# Mutating a nanobody against FlhA

The target is the flagellar biosynthesis protein FlhA from Roseburia intestinalis.

Target sequence: MTEYVRQSLKKAISSKYFPANETTSVITLDPKVEQEIMASVKQTEQGAYLTLDPETTKAIMNSVQNEVTKLENMGKTPIVITSPIVRMYFKKLTEDYFKDLIVVSYNEIESNVELQSVGIISRDGDK

Starting nanobody, numbered sequentially like the target: QVQLVESGGGVVQPGRSLRLSCAASGSIYGIYEMGWYRQAPGKQRELVASIDVVGGITNYADSVKGRFTISRDNSKNTMYLQMNSLKPEDTAVYYCYADLVELDPGGKITIGDYWGQGTQVTVSS

Predicted structure:
């Protein structure tokens, strides 16, 4: 994909979810959770899938629910920001339970966008 | 603030090796890509090598494949470029870069690409 096409997609995504001159509240994904997700990826001839154990999956999904509820109580659209490689896996993990959850990677956001983390999806407290 | 500091540049004869280092410091929440660009006099800055920090996937410019190796020391937020079999056409200023996220105590997220000051590599007889 050419740099021009990448910049055009970035601008379109940013304008849709991250209004200019406003600070957008978002949820971030704990780097440790990103590492666990990537460590659980199994590549097969049929594609990639996640091998997260049920306890880890439950902890992540509970954390997602808590942070989504927080934003909804503020009257705001739930948006999770992840690293680029994790985005597709995190979306796949959550899409059946959180159909309206927006998952965007850091490289899809223009540098002039103002963002405020109002929560972190993590496993803290499960162990 | 975030700083990237390069080291390891110098003047070497063709066929020799150099190892560049890039150390990242500051209030870093996460680094998702690091790498090296270079710029020779009169030329555009070009990608040399990059690493996706989370996935460990590396990319190389065709001109350096098989000769250069990018690696990272996760414990030190330090990236390395091992440059073997150096050629005169590798002469350039080498810049490290990182795509990263800062998160301040108040929750402000800063996403950006950060660049070092550059280190000169000269390959000449």
């Amino acid at each position: 994909m050419t740099e021009y096409v990448r910049q055009s997609l970035k601008k379109a995504i940013s304008s849709k979810y991250f209004p200019a001159n406003e600070t957008t509240s978002v949820i971030t994904l704990d780097p440790k959770v990103e590492q666990e997700i990537m460590a659980s990826v199994k590549q097969t001839e049929q594609g990639a899938y996640l091998t997260l154990d049920p306890e880890t999956t439950k902890a992540i999904m509970n954390s997602v629910q808590n942070e989504v509820t927080k934003l909804e109580n503020m009257g705001k659209t739930p948006i999770v920001i992840t690293s680029p490689i994790v985005r597709m896996y995190f979306k796949k993990l959550t899409e059946d339970y959180f159909k309206d959850l927006i998952v965007v990677s850091y490289n899809e956001i223009e540098s002039n966008v103002e963002l405020q983390s109002v929560g972190i999806i993590s496993r803290d407290g499960d162990k | 603030q975030v700083q990237l500091v390069e080291s390891g540049g110098g003047v070497v004869q063709p066929g020799r090796s150099l190892r560049l280092s890039c150390a990242a410091s500051g209030s870093i929440y996460g680094i998702y890509e690091m790498g090296w660009y270079r710029q020779a006099p009169g030329k555009q800055r070009e990608l040399v090598a990059s690493i996706d920090v989370v996935g460990g996937i590396t990319n190389y410019a065709d001109s350096v494949k098989g000769r250069f190796t990018i690696s990272r020391d996760n414990s030190k937020n330090t990236m390395y470029l091992q440059m073997n079999s150096l050629k005169p056409e590798d002469t350039a200023v080498y810049y490290c870069y990182a795509d990263l996220v800062e998160l301040d105590p108040g929750g402000k997220i800063t996403i950006g690409d950060y660049w070092g000051q550059g280190t000169q590599v000269t390959v000449s007889s």

All structures and outcomes here are model predictions, and none has been tested by experiment.

1. The first mutant, V101L/K108S, alters the nanobody's CDR3, where Val101 packs against Tyr106 on a target helix and Lys108 grazes target Leu115 and Gln116. It ranks far lower than the starting design, and no reliable binding pose emerges. Leucine may fit poorly where the shorter valine sits, although the two mutations cannot be judged separately.

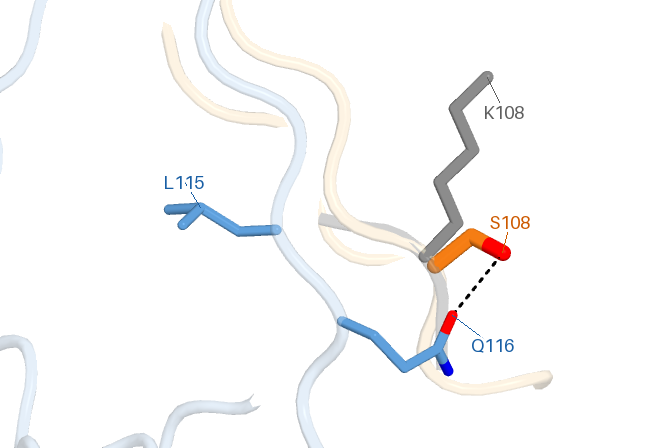
K108S is shown near target Leu115 and Gln116, with the old side chain in gray, the new one in orange and target residues in blue. These views use one predicted model apiece and draw its polar contacts as dashes; some don't hold up in repeat predictions, and the text doesn't count them.

2. I111F replaces a CDR3 isoleucine that rests on target Tyr106 and Ile109. The modelled interaction gets weaker. Phenylalanine keeps target Ile109 and reaches Ser111 and Leu115, but leaves Tyr106. Elsewhere, some contacts form while nanobody Tyr32 and Val54 lose target Pro84 and Met38, suggesting that the larger ring shifts the whole binder.

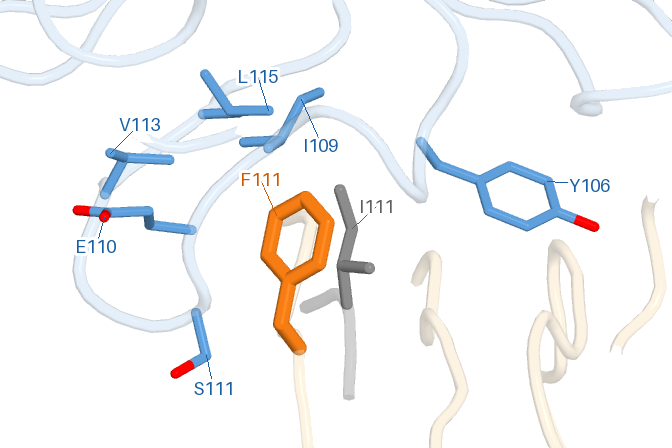
I111F is shown with target Tyr106, Ile109, Ser111 and Leu115.

3. K108R keeps the positive charge at a CDR3 position that only brushes target Leu115 and Gln116. The prediction is essentially unchanged, so the starting design stays. Arginine makes equally little contact, probably because this side chain lies at the edge of the interface, and small packing changes elsewhere bring no net benefit.

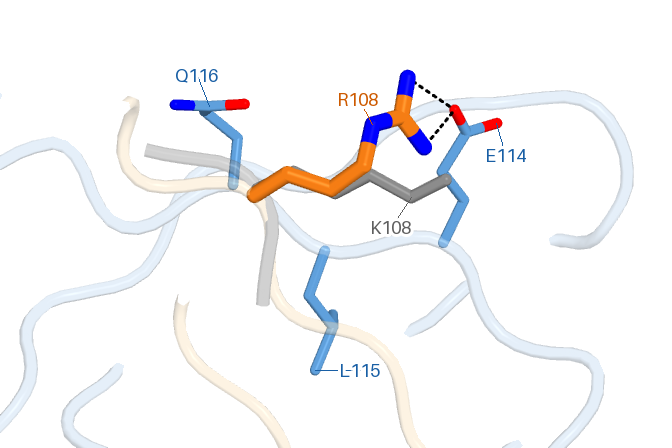
K108R is shown with target Glu114, Leu115 and Gln116.

4. G106H/K108A pairs removal of that lysine with a mutation of CDR3 Gly106, whose backbone hydrogen-bonds to target Gln116. The mutant ranks about level with the starting design and is not kept. Histidine preserves the bond and alanine remains peripheral. A main-chain hydrogen bond can survive a new side chain, provided the loop holds its shape.

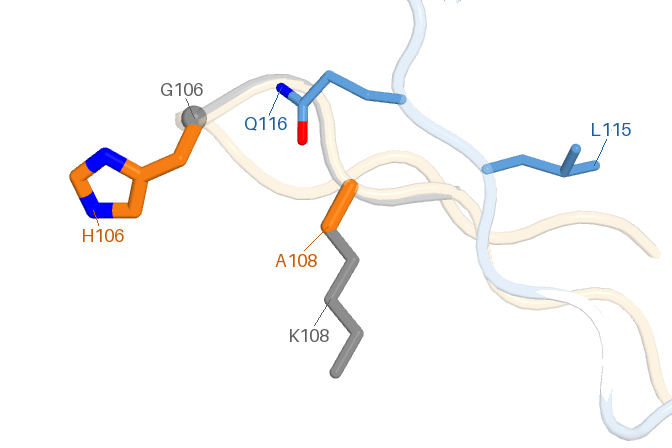
G106H and K108A are shown with target Leu115 and Gln116.

5. In CDR1, Tyr29 packs against target Thr28 and Pro31 and hydrogen-bonds to Thr28. Replacing it in Y29T is predicted to weaken binding, and the model cannot place the nanobody with confidence. Threonine also carries a hydroxyl, but is probably too short to cover the surface that the ring does.

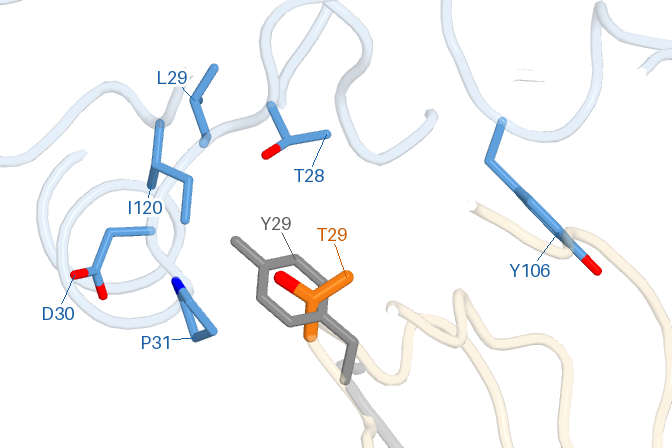
Y29T is shown with target residues including Thr28, Pro31 and Ile120.

6. Y29W/L103E enlarges the ring lying on target Thr28 and Pro31 and puts a charge on CDR3 position 103, where leucine lightly touches target Ser117. This mutant comes out far behind in the prediction, without a dependable pose. Tryptophan may be too bulky, glutamate may be unwelcome near the interface, or both may contribute.

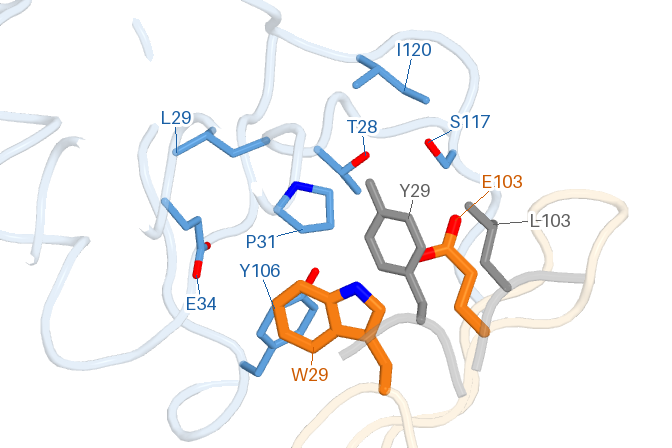
Y29W and L103E are shown with target residues including Thr28, Pro31 and Ser117.

7. Y29P/I57T exchanges the same tyrosine for proline and replaces CDR2 Ile57, which is in marginal contact with target Ile85. The mutant is far inferior by the score, and its placement is uncertain. Proline removes the aromatic ring and restricts the backbone, which could distort CDR1, but a cost from I57T cannot be excluded.

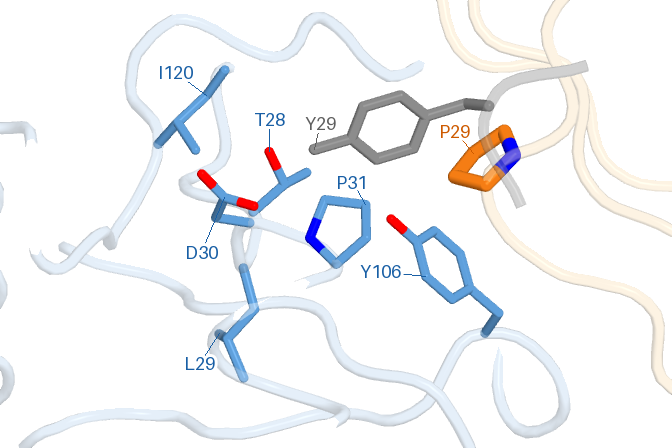
Y29P is shown with target residues including Thr28, Leu29 and Pro31.

8. Y29I offers target Thr28 and Pro31 a branched aliphatic side chain in place of the nanobody's tyrosine. The modelled interaction is weaker, with no trustworthy pose to inspect. Hydrophobicity alone seems insufficient here, perhaps because isoleucine lacks the reach and flat face of a ring.

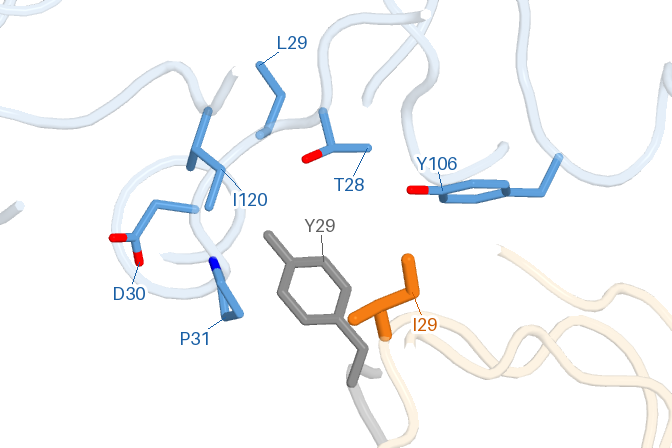
Y29I is shown with target residues including Thr28, Pro31 and Ile120.

9. D52W/K108S changes CDR2 Asp52, which packs against Ile85 on a target helix, along with the peripheral CDR3 lysine. It ranks lower and yields no convincing complex. Since position 108 has accepted arginine and alanine, the likelier cause is a tryptophan too large for the space beside target Ile85, though serine is never tested alone.

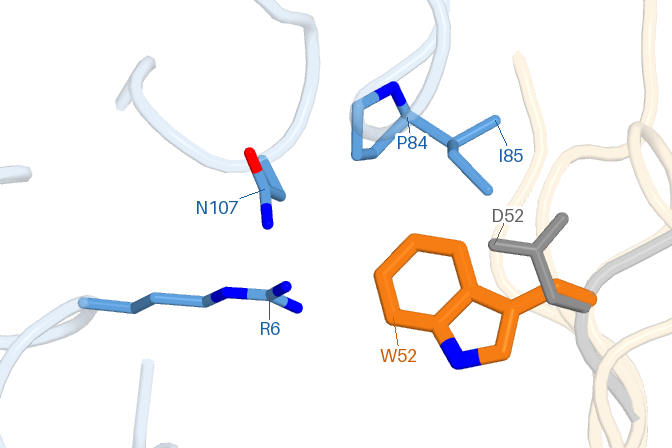
D52W is shown with target Arg6, Pro84, Ile85 and Asn107.

10. L103T puts a smaller, polar residue in place of the CDR3 leucine that skims target Ser117. Predicted binding weakens, and the pose becomes uncertain. So faint a contact does not explain the loss; leucine may instead help to shape the loop.

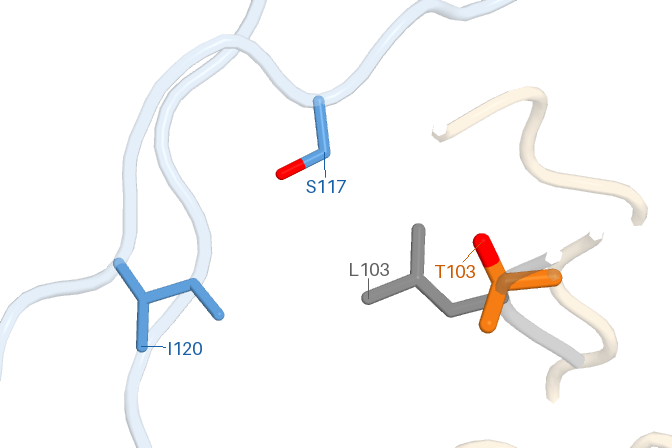
L103T is shown with target Ser117 and Ile120.

11. Y29F removes only the hydroxyl from the CDR1 tyrosine that packs on target Thr28 and Pro31 and hydrogen-bonds to Thr28. The modelled interaction gets much stronger, and this becomes the best design so far. The hydrogen bond is gone, but phenylalanine retains both packing partners and adds target Leu29 and Ile120. Without a polar tip to satisfy, the ring can probably settle further into this largely nonpolar patch.

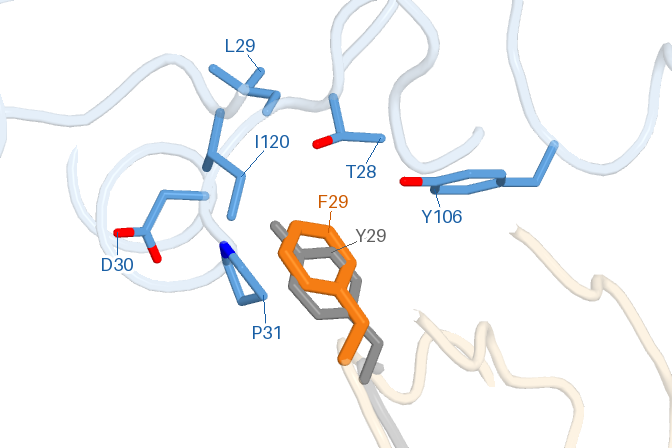
Y29F is shown with target Thr28, Leu29, Pro31 and Ile120.

12. Built on Y29F, G107Y/I109Y mutates two CDR3 residues whose backbones hydrogen-bond to the backbone of a target strand, Gly107 at Ser117 and Ile109 at Leu115. The isoleucine also packs against target Thr28, Leu115 and Ser117. The mutant falls far behind the best design so far in the prediction, with no credible pose. Either tyrosine could crowd the strand and pull the paired backbones apart.

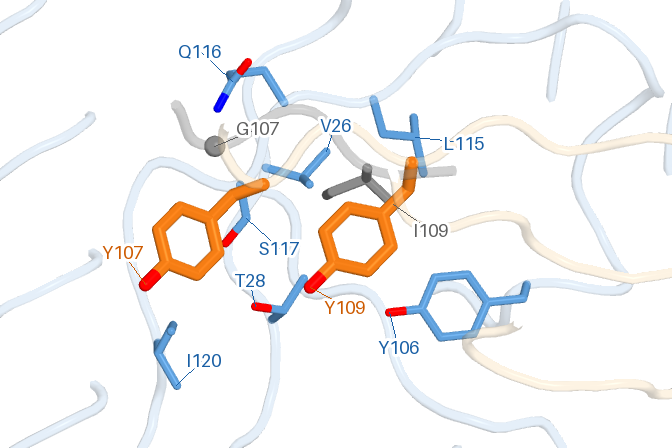
G107Y and I109Y are shown with target residues including Thr28, Leu115 and Ser117.

13. L100A/K108R trims CDR3 Leu100, which has no persistent contact with the target, and again swaps the lysine beside target Leu115 and Gln116. The ranking hardly moves, and neither mutation is carried forward. Alanine stays clear of the target and arginine only grazes it, so neither position appears to contribute much.

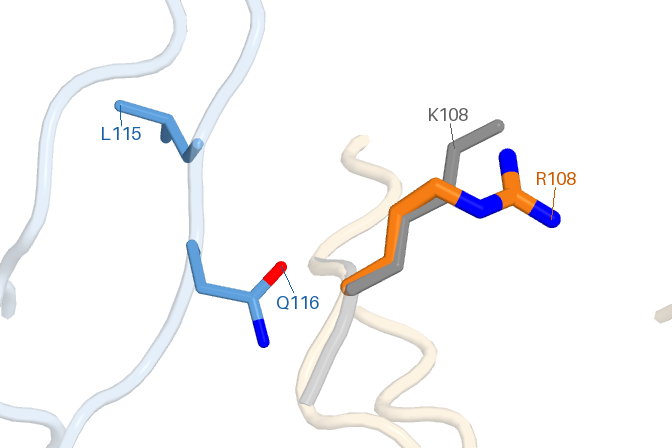
K108R is shown with target Leu115 and Gln116.

14. G106S/K108R combines that lysine swap with a serine at the CDR3 glycine whose backbone bonds to target Gln116. The result is comparable by the score, so Y29F alone remains the best design so far. Serine keeps the backbone bond, and arginine now forms a salt bridge with target Glu114. An ion pair at the rim may add little because water competes for both charges.

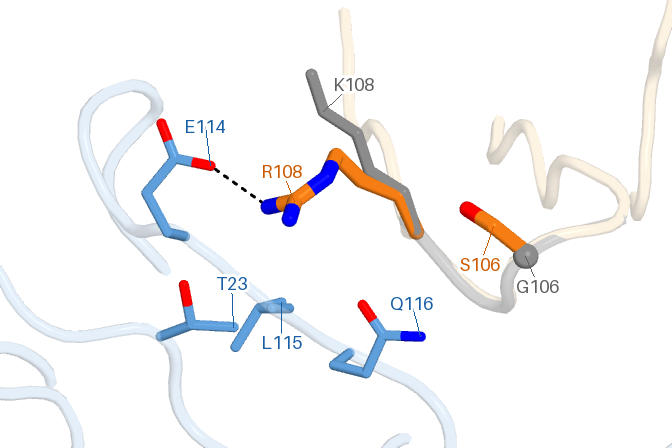
G106S and K108R are shown with target Glu114, Leu115 and Gln116.

15. G30H/G55A gives side chains to two glycines that make only glancing contact, Gly30 in CDR1 with target Pro31 and Gly55 in CDR2 with target Ile85. The pair is predicted to strengthen binding, and both mutations are kept. Histidine packs against target Pro31 and Tyr106 and hydrogen-bonds to target Glu34, while alanine lightly touches Met38 and Ile85. Nanobody Ile109 also gains target Ile81. Filling unused space at position 30 is a plausible reason, but neither mutation is tested alone.

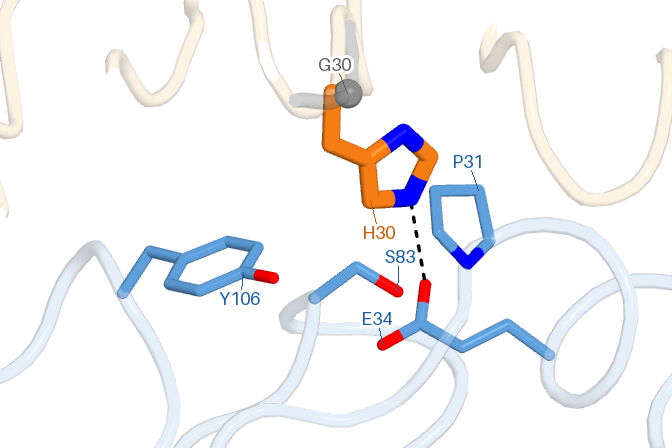
G30H is shown with target Pro31, Glu34, Ser83 and Tyr106.

16. M34E/D52N replaces CDR1 Met34, which has no lasting target contact, and neutralizes CDR2 Asp52, which lies against target Ile85. The mutant ranks higher than the best design so far and takes its place. The new glutamate makes no steady contact either, and asparagine still packs on Ile85. Nanobody His30 now packs against target Glu34 and moves its hydrogen bond from that residue to Tyr106. A neutral amide may suit the nonpolar isoleucine better than a charge does, but the contacts do not reveal which mutation matters.

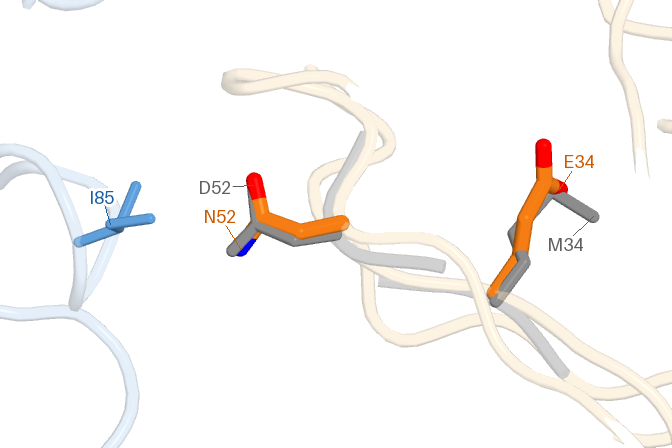
M34E and D52N are shown with target Ile85.

The best design overall carries Y29F/G30H/M34E/D52N/G55A. It ranks far higher than the starting nanobody, and its interface is predicted with confidence.

Final sequence: QVQLVESGGGVVQPGRSLRLSCAASGSIFHIYEEGWYRQAPGKQRELVASINVVAGITNYADSVKGRFTISRDNSKNTMYLQMNSLKPEDTAVYYCYADLVELDPGGKITIGDYWGQGTQVTVSS

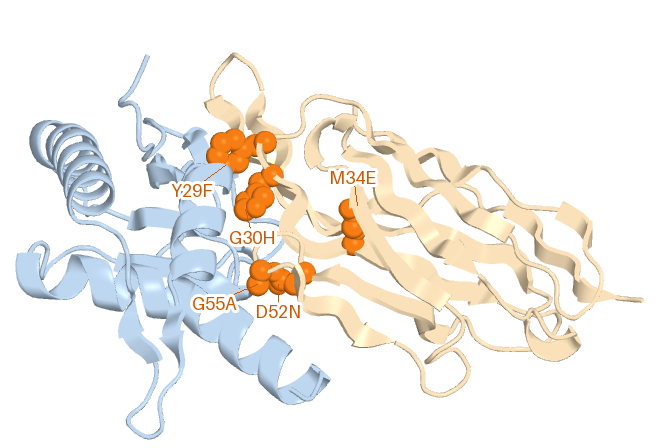
The final complex is shown with the target in pale blue, the nanobody in pale orange and the mutated side chains as orange spheres.

Against this target, the predictions most clearly favor phenylalanine at nanobody position 29, lying on target Thr28, Pro31 and Ile120. Tyrosine does much less well, threonine and isoleucine worse than tyrosine, and mutants containing tryptophan or proline fare poorly. Next to it, His30 supplies both a ring and a hydrogen bond for target Tyr106, which nanobody Tyr32, Val101 and Ile111 also contact. In CDR2, the favored design presents compact, uncharged side chains, with Asn52 and Val54 against target Ile85, and Val54 and Ala55 against Met38. The gains at positions 30, 34, 52 and 55 are established only in pairs.

In CDR3, the predictions favor preserving the backbone hydrogen bonds from Gly106, Gly107 and Ile109 to the target strand spanning Leu115 to Ser117, and retaining the aliphatic Val101, Leu103, Ile109 and Ile111. Positions 100, 106 and 108 accept some substitutions without apparent gain. Changes to avoid are phenylalanine at 111 and threonine at 103 and, on the weaker evidence of double mutants, leucine at 101, glutamate at 103 and large aromatic residues at 52, 107 and 109.